# Antibody mutations against SsgA

A tyrosine at the end of a helix marked this site on SsgA, a sporulation protein from Actinomycetes. In the starting antibody Fv, heavy-chain side chains rested against it while heavy-chain backbone groups hydrogen-bonded to it.

Target sequence: MTELIYPATAVLNGQHRVPVSLIYDPADPWAVTLAVGARLWLFARDLLASGVYEPAGHGDVQVRPDTGGAVDAVLVSLSSPSGTAELALPRGTVEALLDAADALVPAGHEEIDWDTEWSHLTEGPAAA

Starting Fv: VH: QVELVQSGAEVKKPGESLKISCKGSGYSAKRMDIGWVRQAPGKGLEWMGIISLRNGSTRYSPSFQGQVTISADKSISTAYLQWSSLKASDTAMYYCATFNEINRAFRYWGQGTLVTVSS VL: DIALTQPASVSGSPGQSITISCTGTSSDVGKLIGISWYQQHPGKAPKLMIYDVSKRASGVSNRFSGSKSGNTASLTISGLQAEDEADYYCSSFAKSQRSIVFGGGTKLTVL

Predicted structure:
């Protein structure tokens, strides 16, 4: 299985430019990984897909379009016991990853989980 | 931000066909999930179905399966609701609204399209 | 017959708090999965107020709060104001029908 890696420059907390990568692995088709330095954040692909057009999220990861900035971006808010952060990701990079994921493993409404309460998505292990 | 603009009010006779539209605009509008909601005069809200503008994936309410057709044109970020043969009981306000599976809620609503089917 | 049951009407005076209930009486709706609340003024489209039980939508006053206990969800409006006069709808998933259902609606009158 060949994962897709989309490197980008994000703006951390509206101030600092930091390198990030969005990662999609078809073997885990409904998840996306955001790599920020050595830290990995695993969250639902549908969270990113929804957050590009309206605010979405319930827990440690929330995604929304940036409606007030000069940069065409998608805002990702991350929370953990060690603190919180907000990253502005280039919208074009986010959409490119979503398009590639849709091409590899299409998503559809027939797969809506009508019975499951929310599952939490949390920070994954750091890359080696 | 997100805006949903619906086609104008319609006055039709029983047996006529009709197709109404819901055009999305805003950031990543081509990726919206759009739900259709009916409100008969003086009545409450009823969910009719949902469609992904991204890929056309569609889910109908059992009450409306086979009664209407929900479709989309991704290139213009537009969803449609269509009847092949209107009945007087189709007289209602029809709303479109964005939906997402994470929040499980209808966040942004169109202004509504009033459909009147004379008896 | 799947229903989210709401009172037909509630009323209150300016400055008071009121609560609107939404009860899922069947196994299809009793878990209140995806419970959300909508305000609708006469002649206007519905507006999302609360989603996921208690999360306020962007731009919604903190006078609006949501909760649930057992098979009943509640919308509470504190510091009632004249512009709060509207119809209020809850919504939830209906498991066996694999659909989204709305409650019958509650007319709030501000006296």
């Amino acid at each position: 299985m060949t994962e897709l890696i989309y490197p980008a420059t994000a703006v951390l907390n509206g101030q600092h430019r930091v390198p990030v990568s969005l990662i999609y692995d078809p073997a885990d088709p409904w998840a996306v990984t955001l790599a920020v330095g050595a830290r990995l954040w695993l969250f639902a692909r549908d969270l990113l897909a929804s957050g590009v057009y309206e605010p979405a999220g319930h827990g440690d990861v929330q995604v929304r379009p940036d409606t007030g900035g000069a940069v065409d971006a998608v805002l990702v808010s991350l929370s953990s016991p060690s603190g919180t952060a907000e990253l502005a990701l280039p919208r074009g990079t986010v959409e490119a990853l979503l398009d590639a994921a849709d091409a590899l493993v299409p998503a559809g409404h027939e797969e809506i989980d009508w019975d499951t309460e929310w599952s939490h998505l949390t920070e994954g292990p750091a890359a080696a | 931000q997100v805006e949903l603009v619906q086609s104008g009010a319609e006055v039709k006779k029983p047996g006529e066909s009709l197709k109404i539209s819901c055009k999305g605009s805003g950031y990543s509008a081509k990726r919206m999930d759009i739900g259709w909601v009916r409100q008969a005069p003086g009545k409450g809200l009823e969910w009719m179905g949902i469609i992904s503008l991204r890929n056309g994936s569609t889910r109908y309410s059992p009450s409306f399966q086979g009664q209407v057709t929900i479709s989309a044109d991704k290139s213009i970020s537009t969803a449609y609701l269509q009847w092949s043969s209107l009945k007087a009981s189709d007289t209602a306000m029809y709303y479109c609204a964005t939906f997402n599976e994470i929040n499980r809620a209808f966040r942004y609503w169109g202004q509504g399209t009033l459909v009147t089917v004379s008896s | 017959d799947i229903a989210l049951t709401q009172p037909a009407s509630v009323s209150g005076s300016p400055g008071q708090s009121i609560t609107i209930s939404c009860t899922g009486t069947s196994s299809d709706v009793g878990k209140l999965i995806g419970i959300s609340w909508y305000q609708q003024h006469p002649g206007k489209a519905p507006k999302l107020m609360i989603y996921d039980v208690s999360k306020r939508a962007s731009g919604v006053s903190n006078r609006f709060s949501g909760s649930k206990s057992g098979n009943t969800a509640s919308l509470t409006i504190s510091g009632l104001q004249a512009e709060d006069e509207a119809d209020y709808y809850c919504s939830s998933f209906a498991k066996s029908q694999r659909s989204i259902v709305f409650g019958g609606g509650t007319k709030l009158t501000v006296l």

All structures were modeled, so every effect on binding here is a prediction rather than a measurement. Numbering runs sequentially along each chain, not by an antibody scheme.

## Round 1: heavy-chain N100M

The calculation strongly disfavored N100M. In CDR-H3, heavy-chain Asn100 had hydrogen-bonded to target Glu54, a role methionine's nonpolar side chain cannot fill. The variant could not be placed reliably on the target, so that explanation remained an inference.

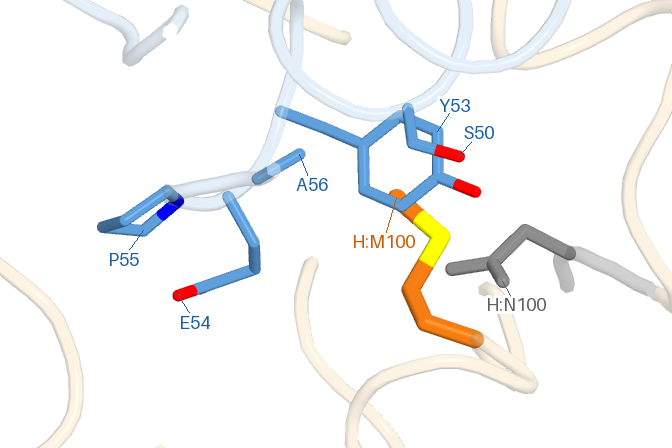
Heavy-chain N100M near target Tyr53 and Glu54, with the old side chain gray, the new one orange and target residues blue. The close-ups each come from a single predicted structure, whose polar contacts are dashed; the text goes by what most predictions agree on, which may be fewer bonds.

## Round 2: heavy-chain R31W and N103L

Together, R31W and N103L were heavily disfavored. Heavy-chain Arg31 in CDR-H1 had formed a salt bridge with target Asp99, while heavy-chain Asn103 in CDR-H3 had hydrogen-bonded to the target backbone at Pro55 and Gly57. Both replacements were more hydrophobic, but no dependable complex emerged and neither could be blamed alone.

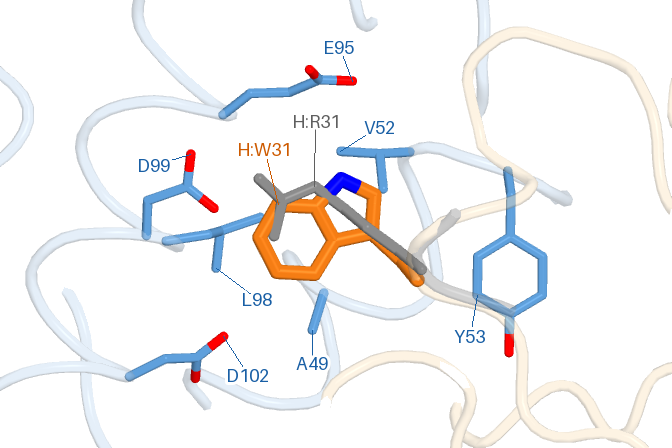
Heavy-chain R31W, overlaid on the earlier pose, near target Glu95 and Asp99.

## Round 3: heavy-chain Y27E and I102L

Pairing Y27E with I102L was disfavored. In CDR-H1, heavy-chain Tyr27 had lain against target Pro65, Thr67 and Arg91. Glutamate kept the Arg91 contact but approached target Asp72, possibly causing repulsion. In CDR-H3, heavy-chain Leu102 retained the backbone hydrogen bond to target His58, left Asp46 and reached Trp114. The mutations' separate effects were unresolved.

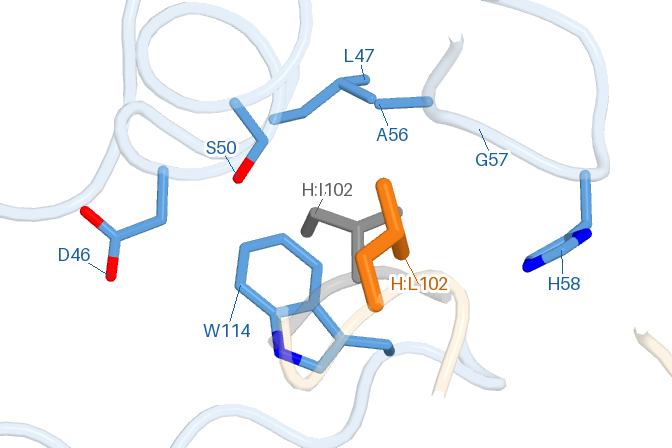
Heavy-chain I102L among target Asp46, Leu47, His58 and Trp114.

## Round 4: heavy-chain S28M

S28M was disfavored by a wide margin. Heavy-chain Ser28 in CDR-H1 had touched target Val52 and hydrogen-bonded to Arg91 and Glu95. Methionine may have been too large for this spot, although its modeled placement was too uncertain to show that.

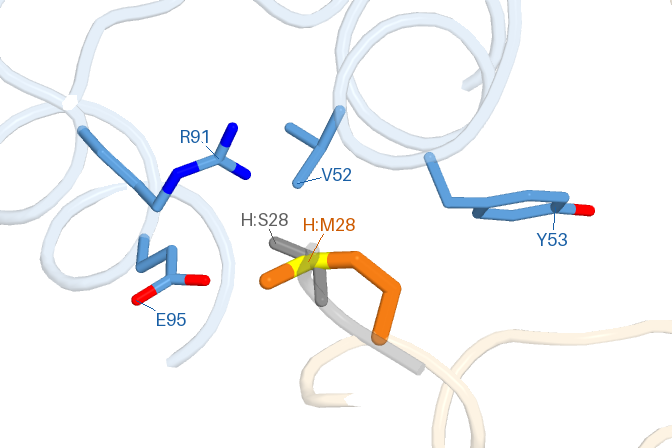
Heavy-chain S28M beside target Val52, Arg91 and Glu95.

## Round 5: heavy-chain R31Y

R31Y was favored by the calculation and became part of the best design so far. Heavy-chain Tyr31 replaced the salt bridge to target Asp99 with a hydrogen bond and lay against Val52, Glu95 and Asp99. A ring with a polar tip plausibly suited this partly hydrophobic, partly acidic surface. Elsewhere, heavy-chain Arg107 gained a salt bridge to target Glu54.

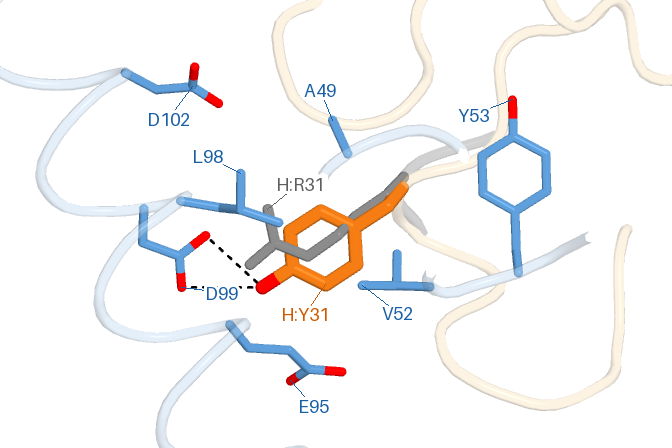
Heavy-chain R31Y near target Val52, Glu95 and Asp99.

## Round 6: light-chain Q97L

The calculation was essentially indifferent to Q97L, which was not kept. Neither glutamine nor leucine made lasting target contact from this CDR-L3 position, consistent with its polarity mattering little.

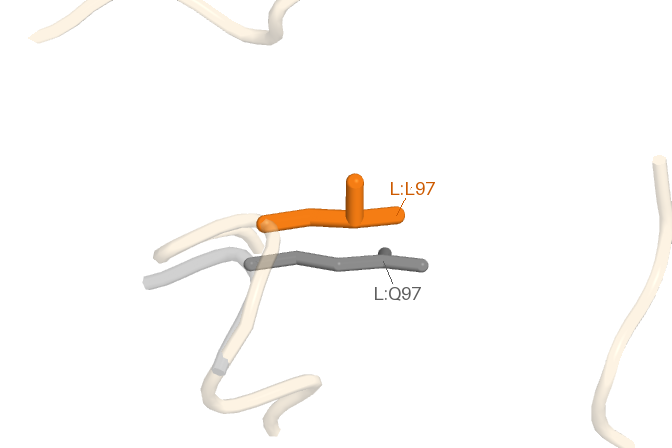
Light-chain Q97L, with no target residue close enough to draw.

## Round 7: light-chain D52E

D52E made little difference and was set aside. In CDR-L2, both aspartate and glutamate touched and hydrogen-bonded to target His58, so the contact apparently tolerated a longer acidic side chain.

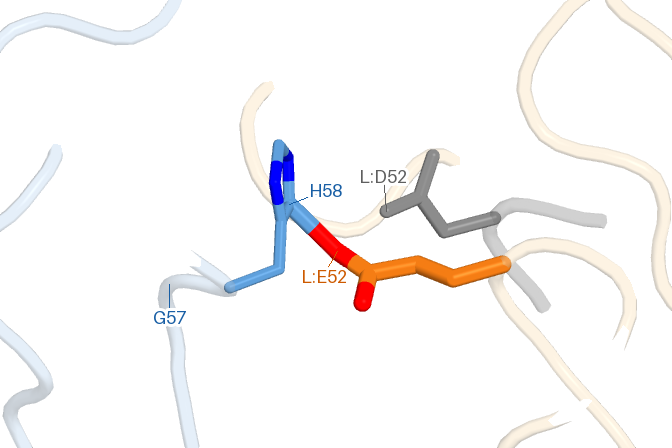
Light-chain D52E beside target Gly57 and His58.

## Round 8: heavy-chain N55S and light-chain F93Y

The calculation favored N55S with F93Y, and both were carried forward. In CDR-H2, heavy-chain Ser55 rested against target Ala107, whose backbone the asparagine had hydrogen-bonded. In CDR-L3, light-chain Tyr93 preserved phenylalanine's aromatic contact with target Trp114. Heavy-chain Tyr31 also gained contact with target Tyr53. These shifts did not clearly explain the gain or assign it to either mutation.

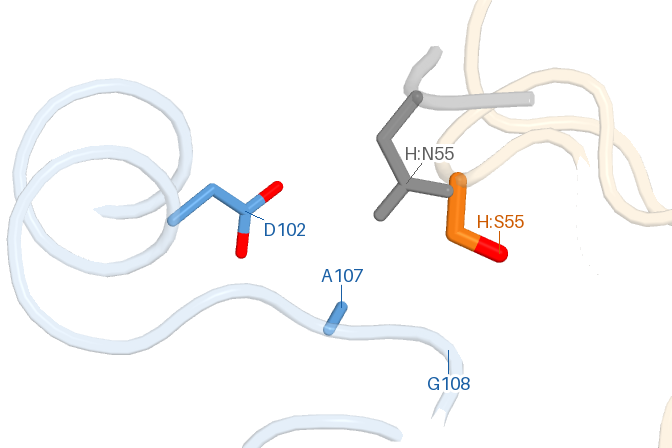
Heavy-chain N55S near target Asp102, Ala107 and Gly108.

## Round 9: heavy-chain N100K

Against the best design so far, N100K was disfavored. Lysine formed a salt bridge with target Asp46 and ran along Ala49, Ser50 and Tyr53, but gave up asparagine's hydrogen bond to Glu54. Taken with N100M, this suggested that a short side chain bonding to target Glu54 mattered more than added reach.

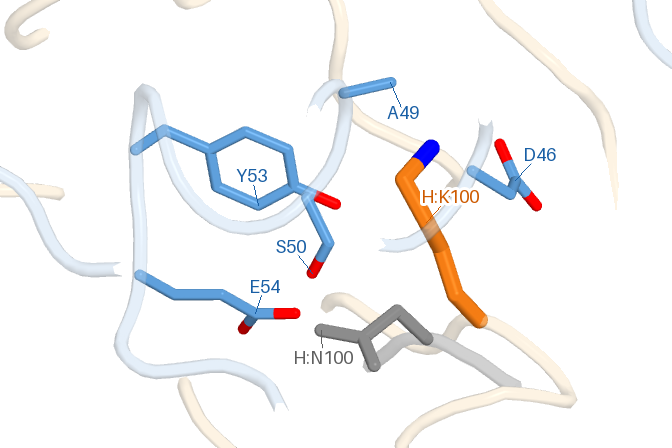
Heavy-chain N100K among target Asp46, Ser50, Tyr53 and Glu54.

## Round 10: heavy-chain R59K

R59K came out about even and was not adopted. Heavy-chain Arg59 in CDR-H2 had leaned on target Trp114, whereas lysine kept the charge but only grazed the ring. That particular contact seemed to contribute little.

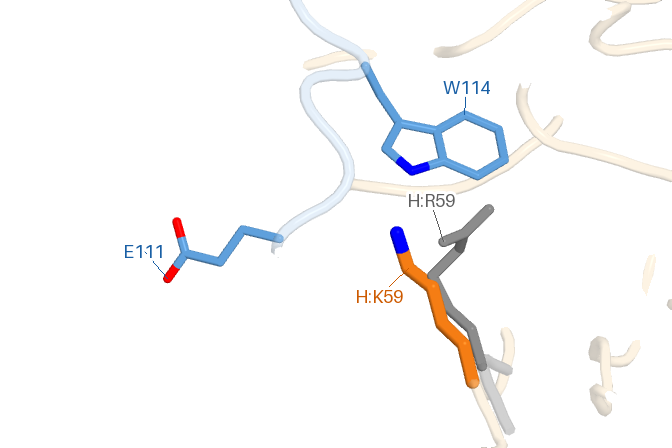
Heavy-chain R59K near target Glu111 and Trp114.

## Round 11: heavy-chain R54W

The calculation disfavored R54W. From CDR-H2, heavy-chain Arg54 had made salt bridges to target Asp46 and Asp102, despite the nearby positive charge of target Arg45. Tryptophan touched Asp99 and hydrogen-bonded to Asp102, but a neutral ring probably could not make up for the lost charge pairing.

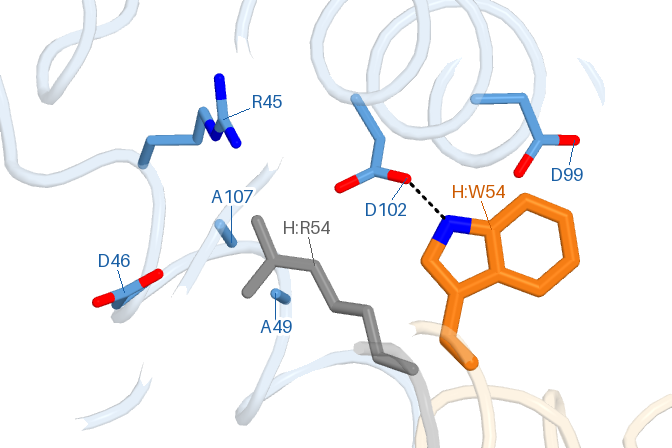
Heavy-chain R54W among target Arg45, Asp46, Asp99 and Asp102.

## Round 12: heavy-chain S28G

S28G was favored and joined the best design so far. Glycine lost serine's hydrogen bonds to target Arg91 and Glu95 and only brushed Val52, Tyr53 and Arg91, so contacts did not explain the gain. Given the methionine result, small size or backbone freedom may have helped CDR-H1 settle.

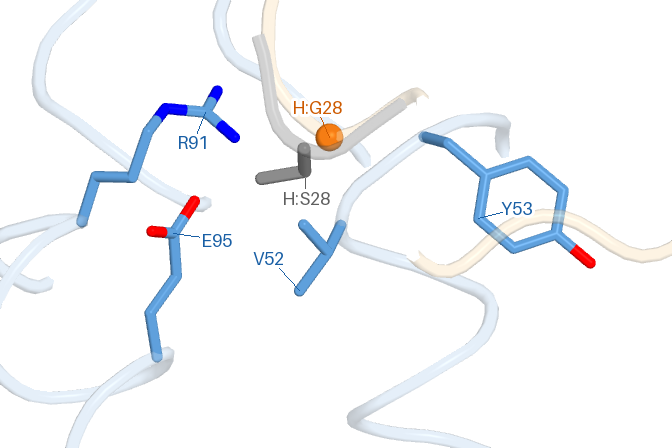
Heavy-chain S28G beside target Val52, Tyr53, Arg91 and Glu95.

## Round 13: heavy-chain R54A

R54A was strongly disfavored by the calculation. Alanine removed the salt bridges to target Asp46 and Asp102, scarcely reaching the latter, and the backbone of heavy-chain Phe99 lost its hydrogen bond to target Tyr53. As with tryptophan, the result pointed to a preference for a long, positive side chain.

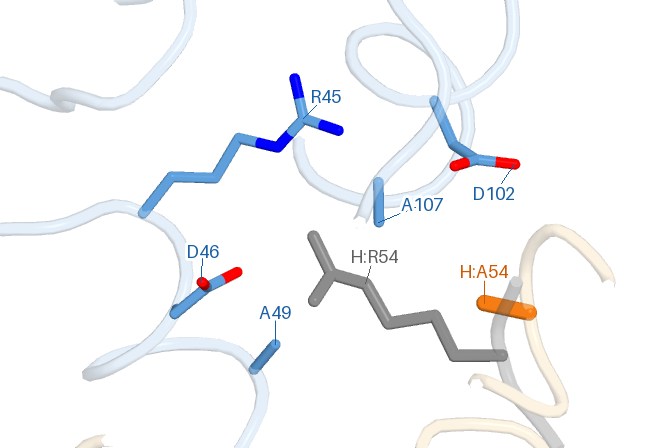
Heavy-chain R54A near target Arg45, Asp46 and Asp102.

## Round 14: heavy-chain I102H

I102H was disfavored. Histidine kept the contacts with target Asp46 and Leu47 and the backbone hydrogen bond to His58, exchanging Gly57 for Trp118. However, heavy-chain Arg107 and light-chain Lys55 lost hydrogen bonds to the target backbone at Pro55 and His58, respectively. A polar ring may have fitted beside this loop less well than isoleucine.

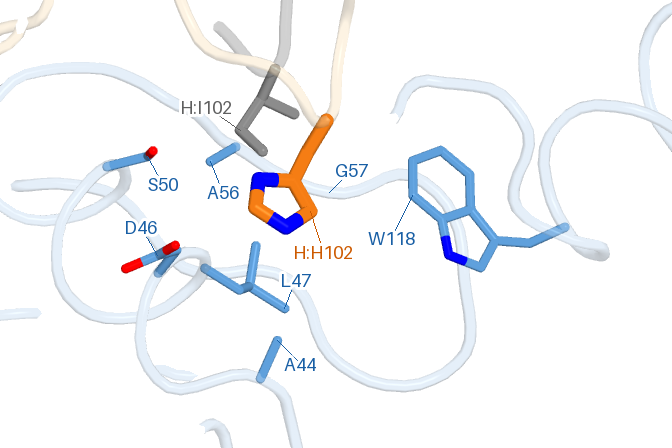
Heavy-chain I102H among target Asp46, Leu47, Gly57 and Trp118.

## Round 15: heavy-chain M32I and light-chain R98H

The calculation sharply disfavored M32I combined with R98H. In CDR-H1, heavy-chain Ile32 still touched target Tyr53, while light-chain His98 in CDR-L3 lost arginine's glancing contact with target Glu110 and Glu111. Hydrogen bonds also vanished from the heavy-chain Asp33 backbone to target Tyr53 and from heavy-chain Thr98 to target Glu54. Branched isoleucine may have shifted the neighboring backbone, but neither mutation was tested alone.

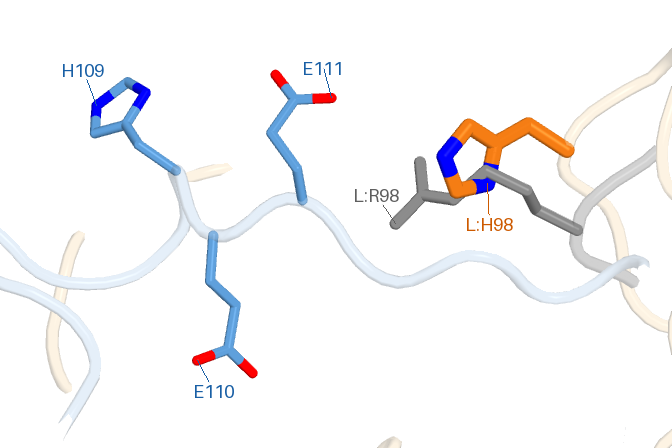
Light-chain R98H near target His109, Glu110 and Glu111.

## Round 16: heavy-chain Y31K and N103L

Y31K with N103L was greatly disfavored. Heavy-chain Tyr31 had covered target Val52 and hydrogen-bonded to Asp99, and heavy-chain Asn103 had bonded to the backbone of target Gly57. No trustworthy arrangement was found for the variant. N103L also appeared in round 2, making the lost amide a suspect without isolating it.

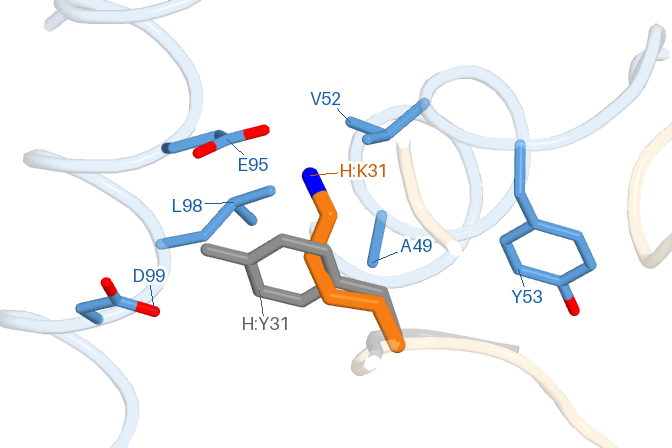
Heavy-chain Y31K, overlaid on the earlier pose, near target Val52, Glu95 and Asp99.

## Heavy-chain S28G, R31Y and N55S with light-chain F93Y

The best design overall carried these four mutations. The calculation strongly favored it over the start, and its interface was modeled with confidence.

Final Fv: VH: QVELVQSGAEVKKPGESLKISCKGSGYGAKYMDIGWVRQAPGKGLEWMGIISLRSGSTRYSPSFQGQVTISADKSISTAYLQWSSLKASDTAMYYCATFNEINRAFRYWGQGTLVTVSS VL: DIALTQPASVSGSPGQSITISCTGTSSDVGKLIGISWYQQHPGKAPKLMIYDVSKRASGVSNRFSGSKSGNTASLTISGLQAEDEADYYCSSYAKSQRSIVFGGGTKLTVL

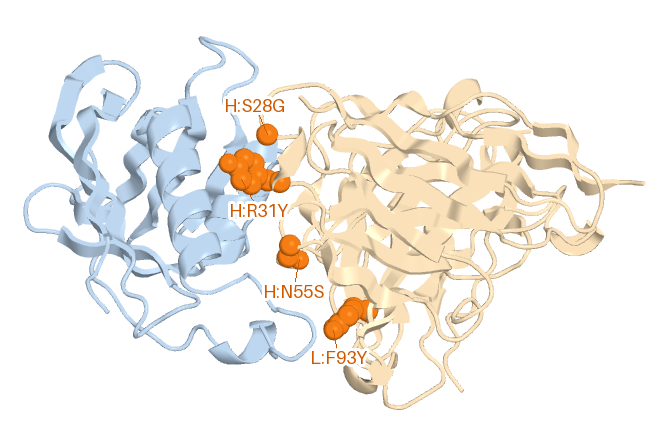
The final complex, with SsgA pale blue, the Fv pale orange and side chains differing from the start as orange spheres.

The predictions favored a binder gathered around target Tyr53 and the loop from Glu54 to His58. Heavy-chain Met32 and the backbones of Asp33 and Phe99 met the tyrosine, while heavy-chain Thr98 and Asn100 hydrogen-bonded to target Glu54. Farther along, the preferred partners were hydrophobic heavy-chain Ile102, polar heavy-chain Asn103 and either acidic residue at light-chain 52.

Against the neighboring helices, the predictions favored glycine at heavy-chain 28, tyrosine at 31 and arginine at 54, the last pairing with target Asp46 and Asp102. Heavy-chain Ser55 and light-chain Tyr93 were supported only as a pair. The heavy-chain changes to avoid were bulk at 28, neutral replacements at 54, long side chains at 100 and histidine at 102. Heavy-chain Y27E, M32I and N103L also warranted caution, although they were disfavored only in combinations.